Side-chain requirements of a minibinder against SH3 domain-binding glutamic acid-rich-like protein 3

The binder covers a surface of archosaur SH3 domain-binding glutamic acid-rich-like protein 3 where a short loop of valine, threonine, glycine and serine lies beside helices bearing arginine and lysine. The starting design is a minibinder of 78 residues in four helices. All structures and binding outcomes described here are computed, not measured.

Target sequence: MPAGRRRGCRSSLPPFFHPPSLPRCSPGRAGAGSGRDRTLSTLKVYSTSVTGSREIKSQQSEVTRILDGKNIKYELVDISQDNALREEMRAKAGNPKAIPPQIVNGDQYCGDYELFVEAVEQNTLQEFLKLA

Starting design: SSSGITAKELLEAFVKYNLNLQELLEALEEFSAEEIKEFMKYFKKLIKEIEKEDPQNAKHLRKMYEKVKELYEEKKNS

In silico complex, binder last:
Amino acid sequence: MPAGRRRGCRSSLPPFFHPPSLPRCSPGRAGAGSGRDRTLSTLKVYSTSVTGSREIKSQQSEVTRILDGKNIKYELVDISQDNALREEMRAKAGNPKAIPPQIVNGDQYCGDYELFVEAVEQNTLQEFLKLA
Amino acid sequence: SSSGITAKELLEAFVKYNLNLQELLEALEEFSAEEIKEFMKYFKKLIKEIEKEDPQNAKHLRKMYEKVKELYEEKKNS
């Protein structure tokens, strides 16, 4: 992707639809905080209750169903409730075009739906979620 | 269309990029009233399809539809 001026290059997209230049918000490191000896999870799954996409809905449901089935605690964050939550998701993913679902643990970005499913298939979900 | 993008293409972008209401209304501001009415036709069809399996989502999408209708009425009467 070239840096610099953006113009709507695709005739099939609205003229205003272009990613903003991504501010380099470094993925935060969890600060020096309390240790990991608590069972509380800072895992967030960004989702949307409002979408024209059946694919997004299906992907979100699959993520939450798997986490529920494995007894992994998480917070479901609905980005349709507040534009600030949508911008938070995009910043943490480092991708101005990010769409739900997106999974983060505190300030650490875990990944999107494809990476989540890959982690499940490879039996590396604990590492993907930054839980171990 | 007068904006270089059709009403159908805007609906497809809404779905693909998960546009929020503000982004959608900004795009529609460049449309004529007739083009907005055409978009509303496609949007209503999408909502009916979604309602079959996800009525809560459809309820929220209908709220967005009503805001689009308000813009249409504003442009039609100007």

Each round mutates the best design so far and is compared with it.

1. In the p.Ala13Tyr/p.Asn18Asp variant, the predicted interaction with the target is strengthened. On the binder's first helix, Ala13 only grazes target Leu13, whereas Tyr13 rests against target Leu13, Pro14 and Phe17. In the following loop, Asp18 keeps the asparagine's contacts with target Thr51, Ile56 and Arg86, and adds a salt bridge to that arginine. Either the broader packing or the charge pairing could account for the gain, and both mutations are carried forward.

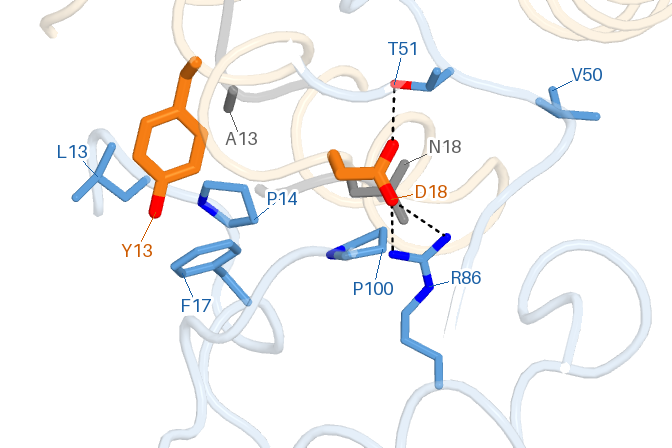
Binder p.Asn18Asp/p.Ala13Tyr near target Leu13, Pro14, Phe17, Thr51 and Arg86, with old side chains gray, new ones orange and target residues blue. Dashes in these pictures mark polar contacts in a single prediction; the text goes by what most predictions agree on, which may be fewer bonds.

2. Carrying p.Ser2Phe/p.Val15Ala/p.Glu23Ser, the binder is severely impaired in predicted binding and cannot be placed reliably on the target. Binder Ser2 has no lasting contact to lose, but Val15 lies against target Gly52 and Ser53, and Glu23, in the second helix, pairs with target Arg90. Shortening both plausibly sacrifices a close fit and a salt bridge.

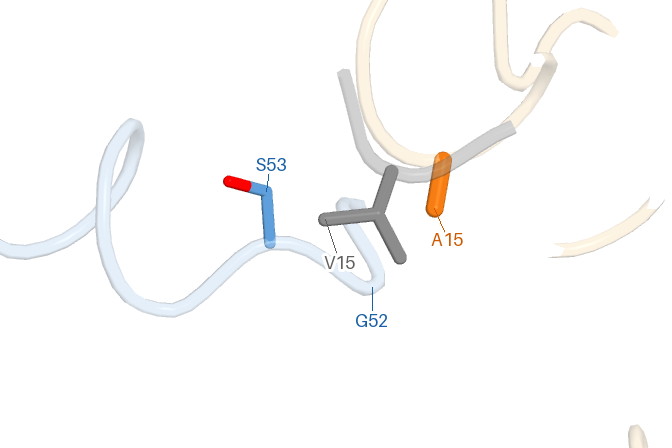
Binder p.Val15Ala beside target Gly52 and Ser53.

3. Modelling p.Tyr13Trp/p.Glu53Tyr/p.Asn57Leu suggests far poorer binding, with no dependable pose. Tyrosine cannot reproduce the salt bridge from binder Glu53 to target Arg54, and a leucine side chain cannot replace the hydrogen bond from binder Asn57 to the backbone of target Thr51. These losses, or the bulk of tryptophan, may be responsible.

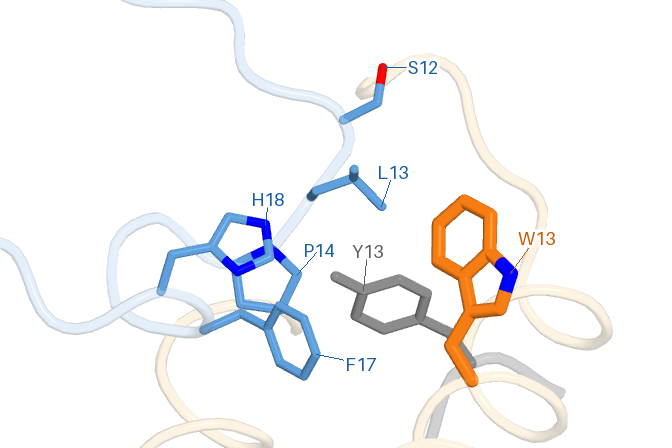
Binder p.Tyr13Trp with target Leu13, Pro14 and Phe17.

4. After p.Leu46Asn/p.Glu53Asp/p.Glu66Asp, predicted binding is better than that of the best design so far. In the binder's third helix, Asn46 turns a marginal contact with target Gly52 into a hydrogen bond to its backbone, which glycine leaves accessible. Binder Asp53 retains the salt bridge to target Arg54 but not the packing, and position 66 stays outside the interface. The new hydrogen bond is a plausible cause, and all three mutations are kept.

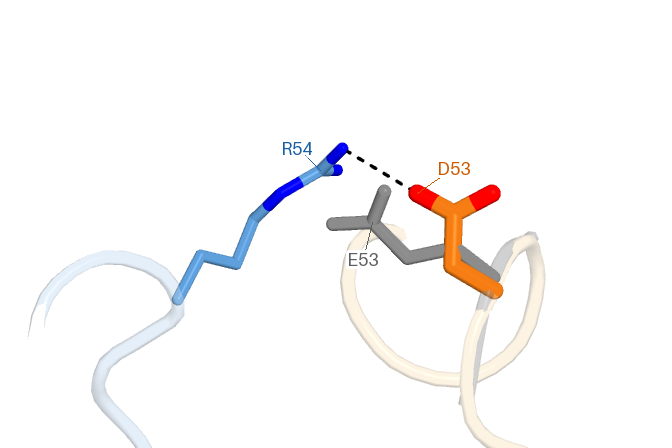
Binder p.Glu53Asp beside target Arg54.

5. In the p.Tyr13Ala/p.Asp18Asn/p.Ile50Asp variant, the modelled interaction is greatly weakened. The binder shifts, Ala13 loses the packing against target Pro14 and Phe17, and Asn18 lacks both the salt bridge to target Arg86 and the hydrogen bond to target Thr51. Binder position 50 exchanges packing on target Gly52 for salt bridges to Arg54 and Lys57, yet these new charge pairs do not rescue the variant.

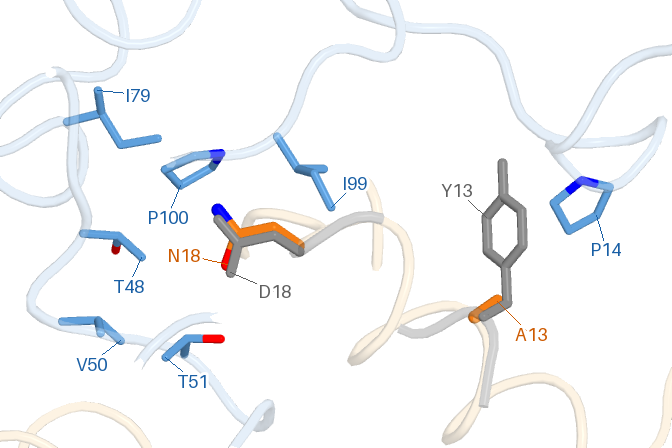
Binder p.Asp18Asn/p.Tyr13Ala with target Pro14, Thr51 and Pro100.

6. With p.Glu23Trp/p.Asn46Val/p.Leu61His, the binder is expected to bind far less well, and its placement is uncertain. The side chains that bond to target Arg90 and Gly52 are gone. In the binder's fourth helix, polar histidine may also suit target Val50 and Thr51 less well than the leucine that covers them.

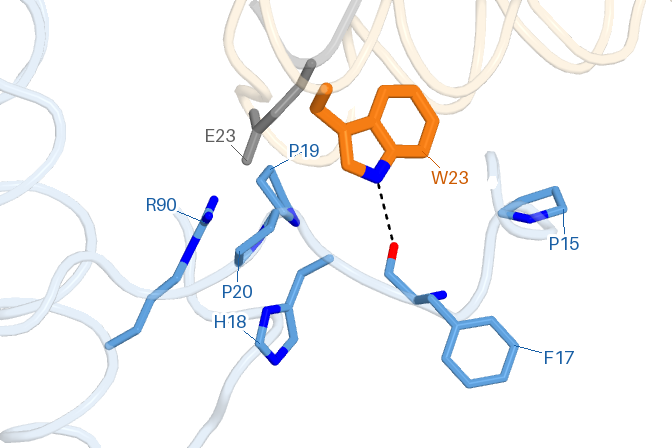
Binder p.Glu23Trp with target Phe17, His18 and Arg90.

7. Evaluating p.Ser3Val/p.Tyr13Ile/p.Asn57Tyr predicts much poorer binding and yields no trustworthy complex. Before mutation, binder Ser3 touches target Phe16, and binder Tyr13 meets target Pro14 and Phe17. As in round 3, binder Asn57 is replaced, hinting that the backbone of target Thr51 favors a compact amide, although both rounds also alter position 13.

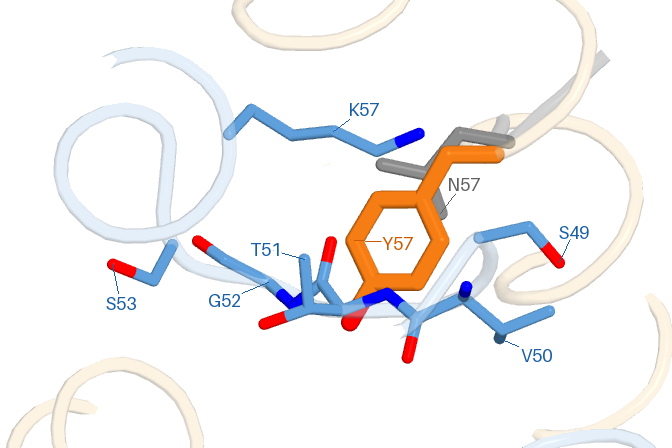
Binder p.Asn57Tyr with target Thr51, Gly52 and Lys57.

8. Computed binding after p.Ile5Trp/p.Leu10Met/p.Ala27Ile is on par with that of the best design so far. The pose shifts, binder residue 5 moves from target Pro14 and Phe16 to Leu13, and binder residues 10 and 27 also leave Phe16. These contacts near the target's N terminus therefore appear exchangeable. The mutations are not retained.

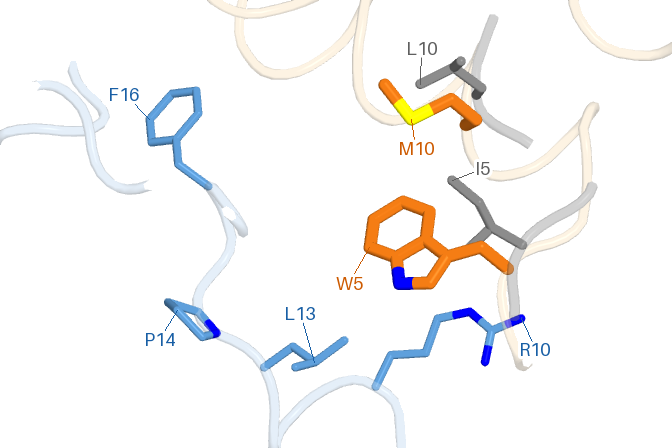
Binder p.Ile5Trp/p.Leu10Met with target Leu13, Pro14 and Phe16.

9. In the p.Ile5Met/p.Ser32Thr/p.His60Gly variant, the predicted interaction is strengthened. Binder Met5 gives up target Pro14 and Phe16, loop position 32 remains out of contact, and Gly60 only brushes target Val50, where histidine had packed. As the binder shifts, its Leu61 reaches target Gly52 and its Ile50 loses packing there. The contacts, mostly lost, do not readily explain the gain. All three mutations are carried forward.

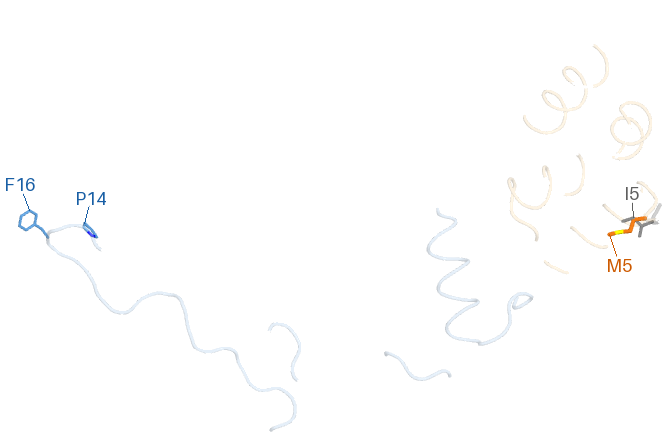
Binder p.Ile5Met with target Pro14 and Phe16.

10. Carrying p.Glu49Tyr/p.Gly60Leu, the binder is impaired in modelled binding. Its Tyr49 lies against and hydrogen-bonds to target Arg54, which the glutamate scarcely reaches, and its Leu60 restores packing on target Val50. These added contacts leave the decline unexplained, though removing a negative charge near an arginine might contribute.

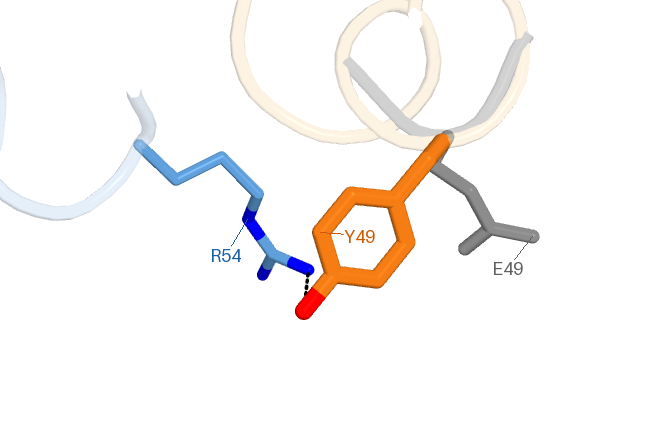
Binder p.Glu49Tyr beside target Arg54.

11. Modelling p.Asn20Tyr/p.Glu23Val/p.Ile50Asn suggests far poorer binding. Binder loop residue 20 trades its hydrogen bond to target Asn83 for packing against Asn83 and Arg86. Binder Val23 loses the salt bridge to target Arg90, while position 50 remains peripheral. Binder Asp18 also loses its hold on target Thr51 and Ile56, so the mutations may disturb the loop as a whole.

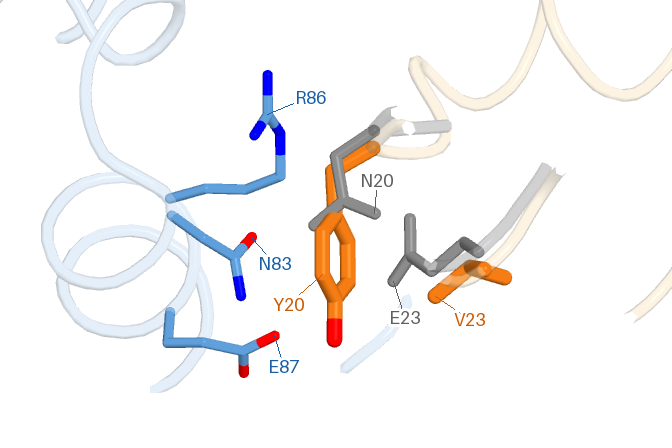
Binder p.Asn20Tyr/p.Glu23Val with target Asn83, Arg86 and Glu87.

12. After p.Val15Glu/p.Asn20Thr/p.Leu61Arg, expected binding is much worse than that of the best design so far, and no reliable arrangement emerges. Binder Val15 and Leu61 together cover the target loop from Val50 to Ser53, and burying charges against this neutral stretch is probably costly. Threonine may also be too short to reach target Asn83.

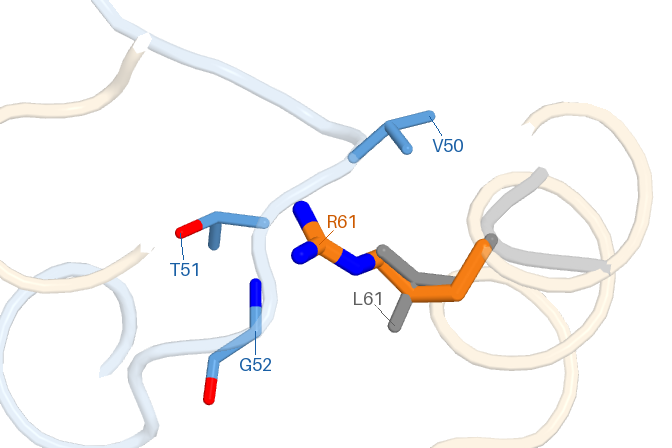
Binder p.Leu61Arg with target Val50, Thr51 and Gly52.

13. In the p.Tyr17Leu/p.Ile50Val/p.Leu61Ala variant, the computed interaction is sharply weakened, leaving the pose unresolved. Each binder side chain shrinks: Tyr17 against target Lys97, Ile50 at the interface edge, and Leu61 over target Val50 to Gly52. Nonpolar character alone seems insufficient without the size to fill these spaces.

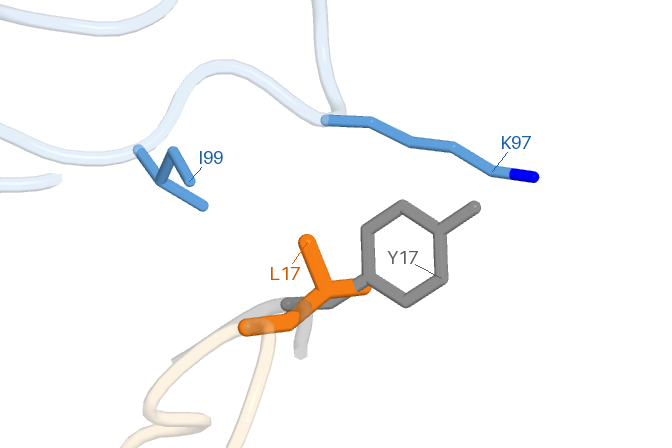
Binder p.Tyr17Leu with target Lys97 and Ile99.

14. With p.Asp18His/p.Gly60Phe, the binder is strongly impaired in predicted binding. In a shifted pose, binder His18 bonds to target Thr48 and the Val50 backbone instead of Thr51, and binder Phe60 leans on target Val50. The salt bridges to target Arg86 and Arg90 both disappear, which may outweigh the new contacts.

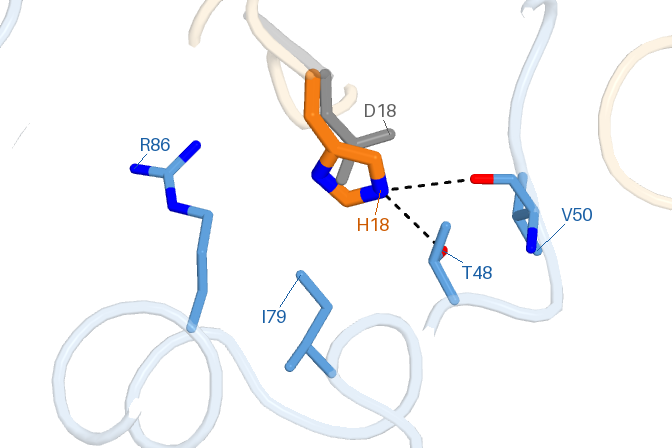
Binder p.Asp18His with target Thr48, Val50, Ile79 and Arg86.

15. Evaluating p.Lys16Glu/p.Asn57Ile/p.Leu61Tyr predicts far poorer binding, without a credible pose. Binder Lys16 only skims target Ile99, so the fourth-helix mutations are likelier causes. Isoleucine removes the amide that bonds to the backbone of target Thr51, and tyrosine may crowd the loop that leucine fits.

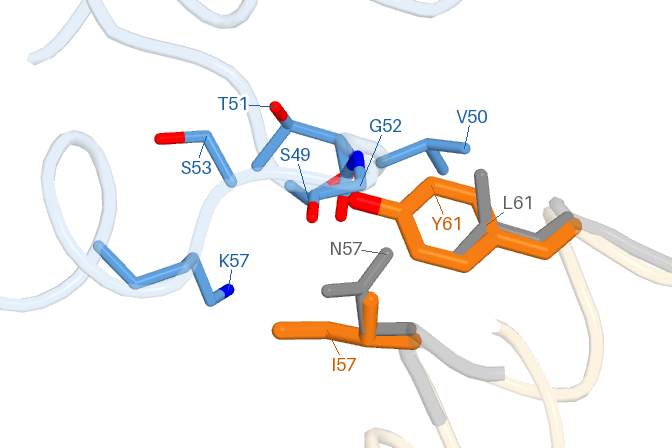
Binder p.Leu61Tyr/p.Asn57Ile with target Val50, Thr51 and Gly52.

16. Modelled binding after p.Asn20Leu/p.Glu49Tyr/p.Gly60Glu is far worse than that of the best design so far. Binder Leu20 touches target Asn83 and Arg86 but forfeits the hydrogen bond to Asn83. Binder Tyr49 and Glu60 turn glancing contacts into packing on target Arg54 and Val50, respectively. The lost bond and a carboxylate beside a nonpolar valine are both possible penalties.

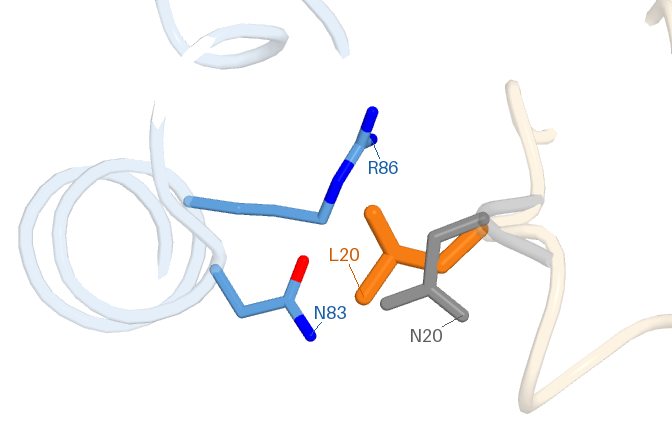
Binder p.Asn20Leu with target Asn83 and Arg86.

The best design overall emerges in round 9, combines the mutations of rounds 1, 4 and 9, and is predicted to bind far better than the start, with a confidently modelled interface.

Final design: SSSGMTAKELLEYFVKYDLNLQELLEALEEFTAEEIKEFMKYFKKNIKEIEKDDPQNAKGLRKMYDKVKELYEEKKNS

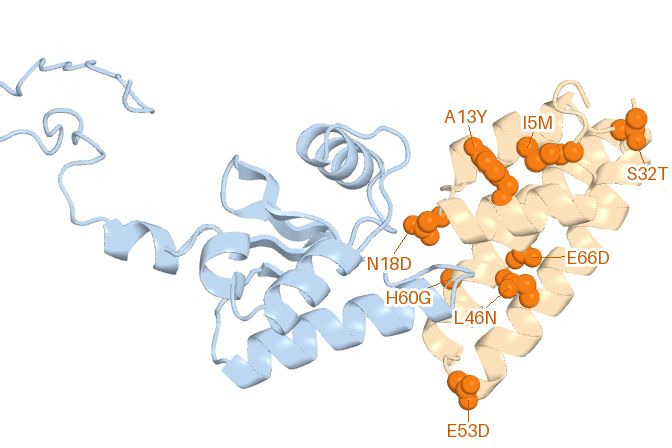
The final complex, with the target pale blue, the binder pale orange and side chains that differ from the start as orange spheres.

Because no mutation is tested alone, preferences at single positions remain inferences. Over the target loop from Val50 to Ser53, the predictions favor medium-sized nonpolar side chains, binder Val15 and Leu61, together with small amides, binder Asn46 and Asn57, that bond to its backbone. Around it they favor acidic residues facing basic ones: binder Asp18, Glu23 and Asp54 pair with target Arg86, Arg90 and Lys57, respectively. Binder Asp18 also hydrogen-bonds to target Thr51, binder Asn20 does so to target Asn83, and binder Tyr17 rests against target Lys97.

The predictions disfavor variants that replace these polar partners with hydrophobic groups, shrink or charge binder positions 15 and 61, or put a side chain back on binder Gly60. On this target, additional contacts do not by themselves bring better predicted binding.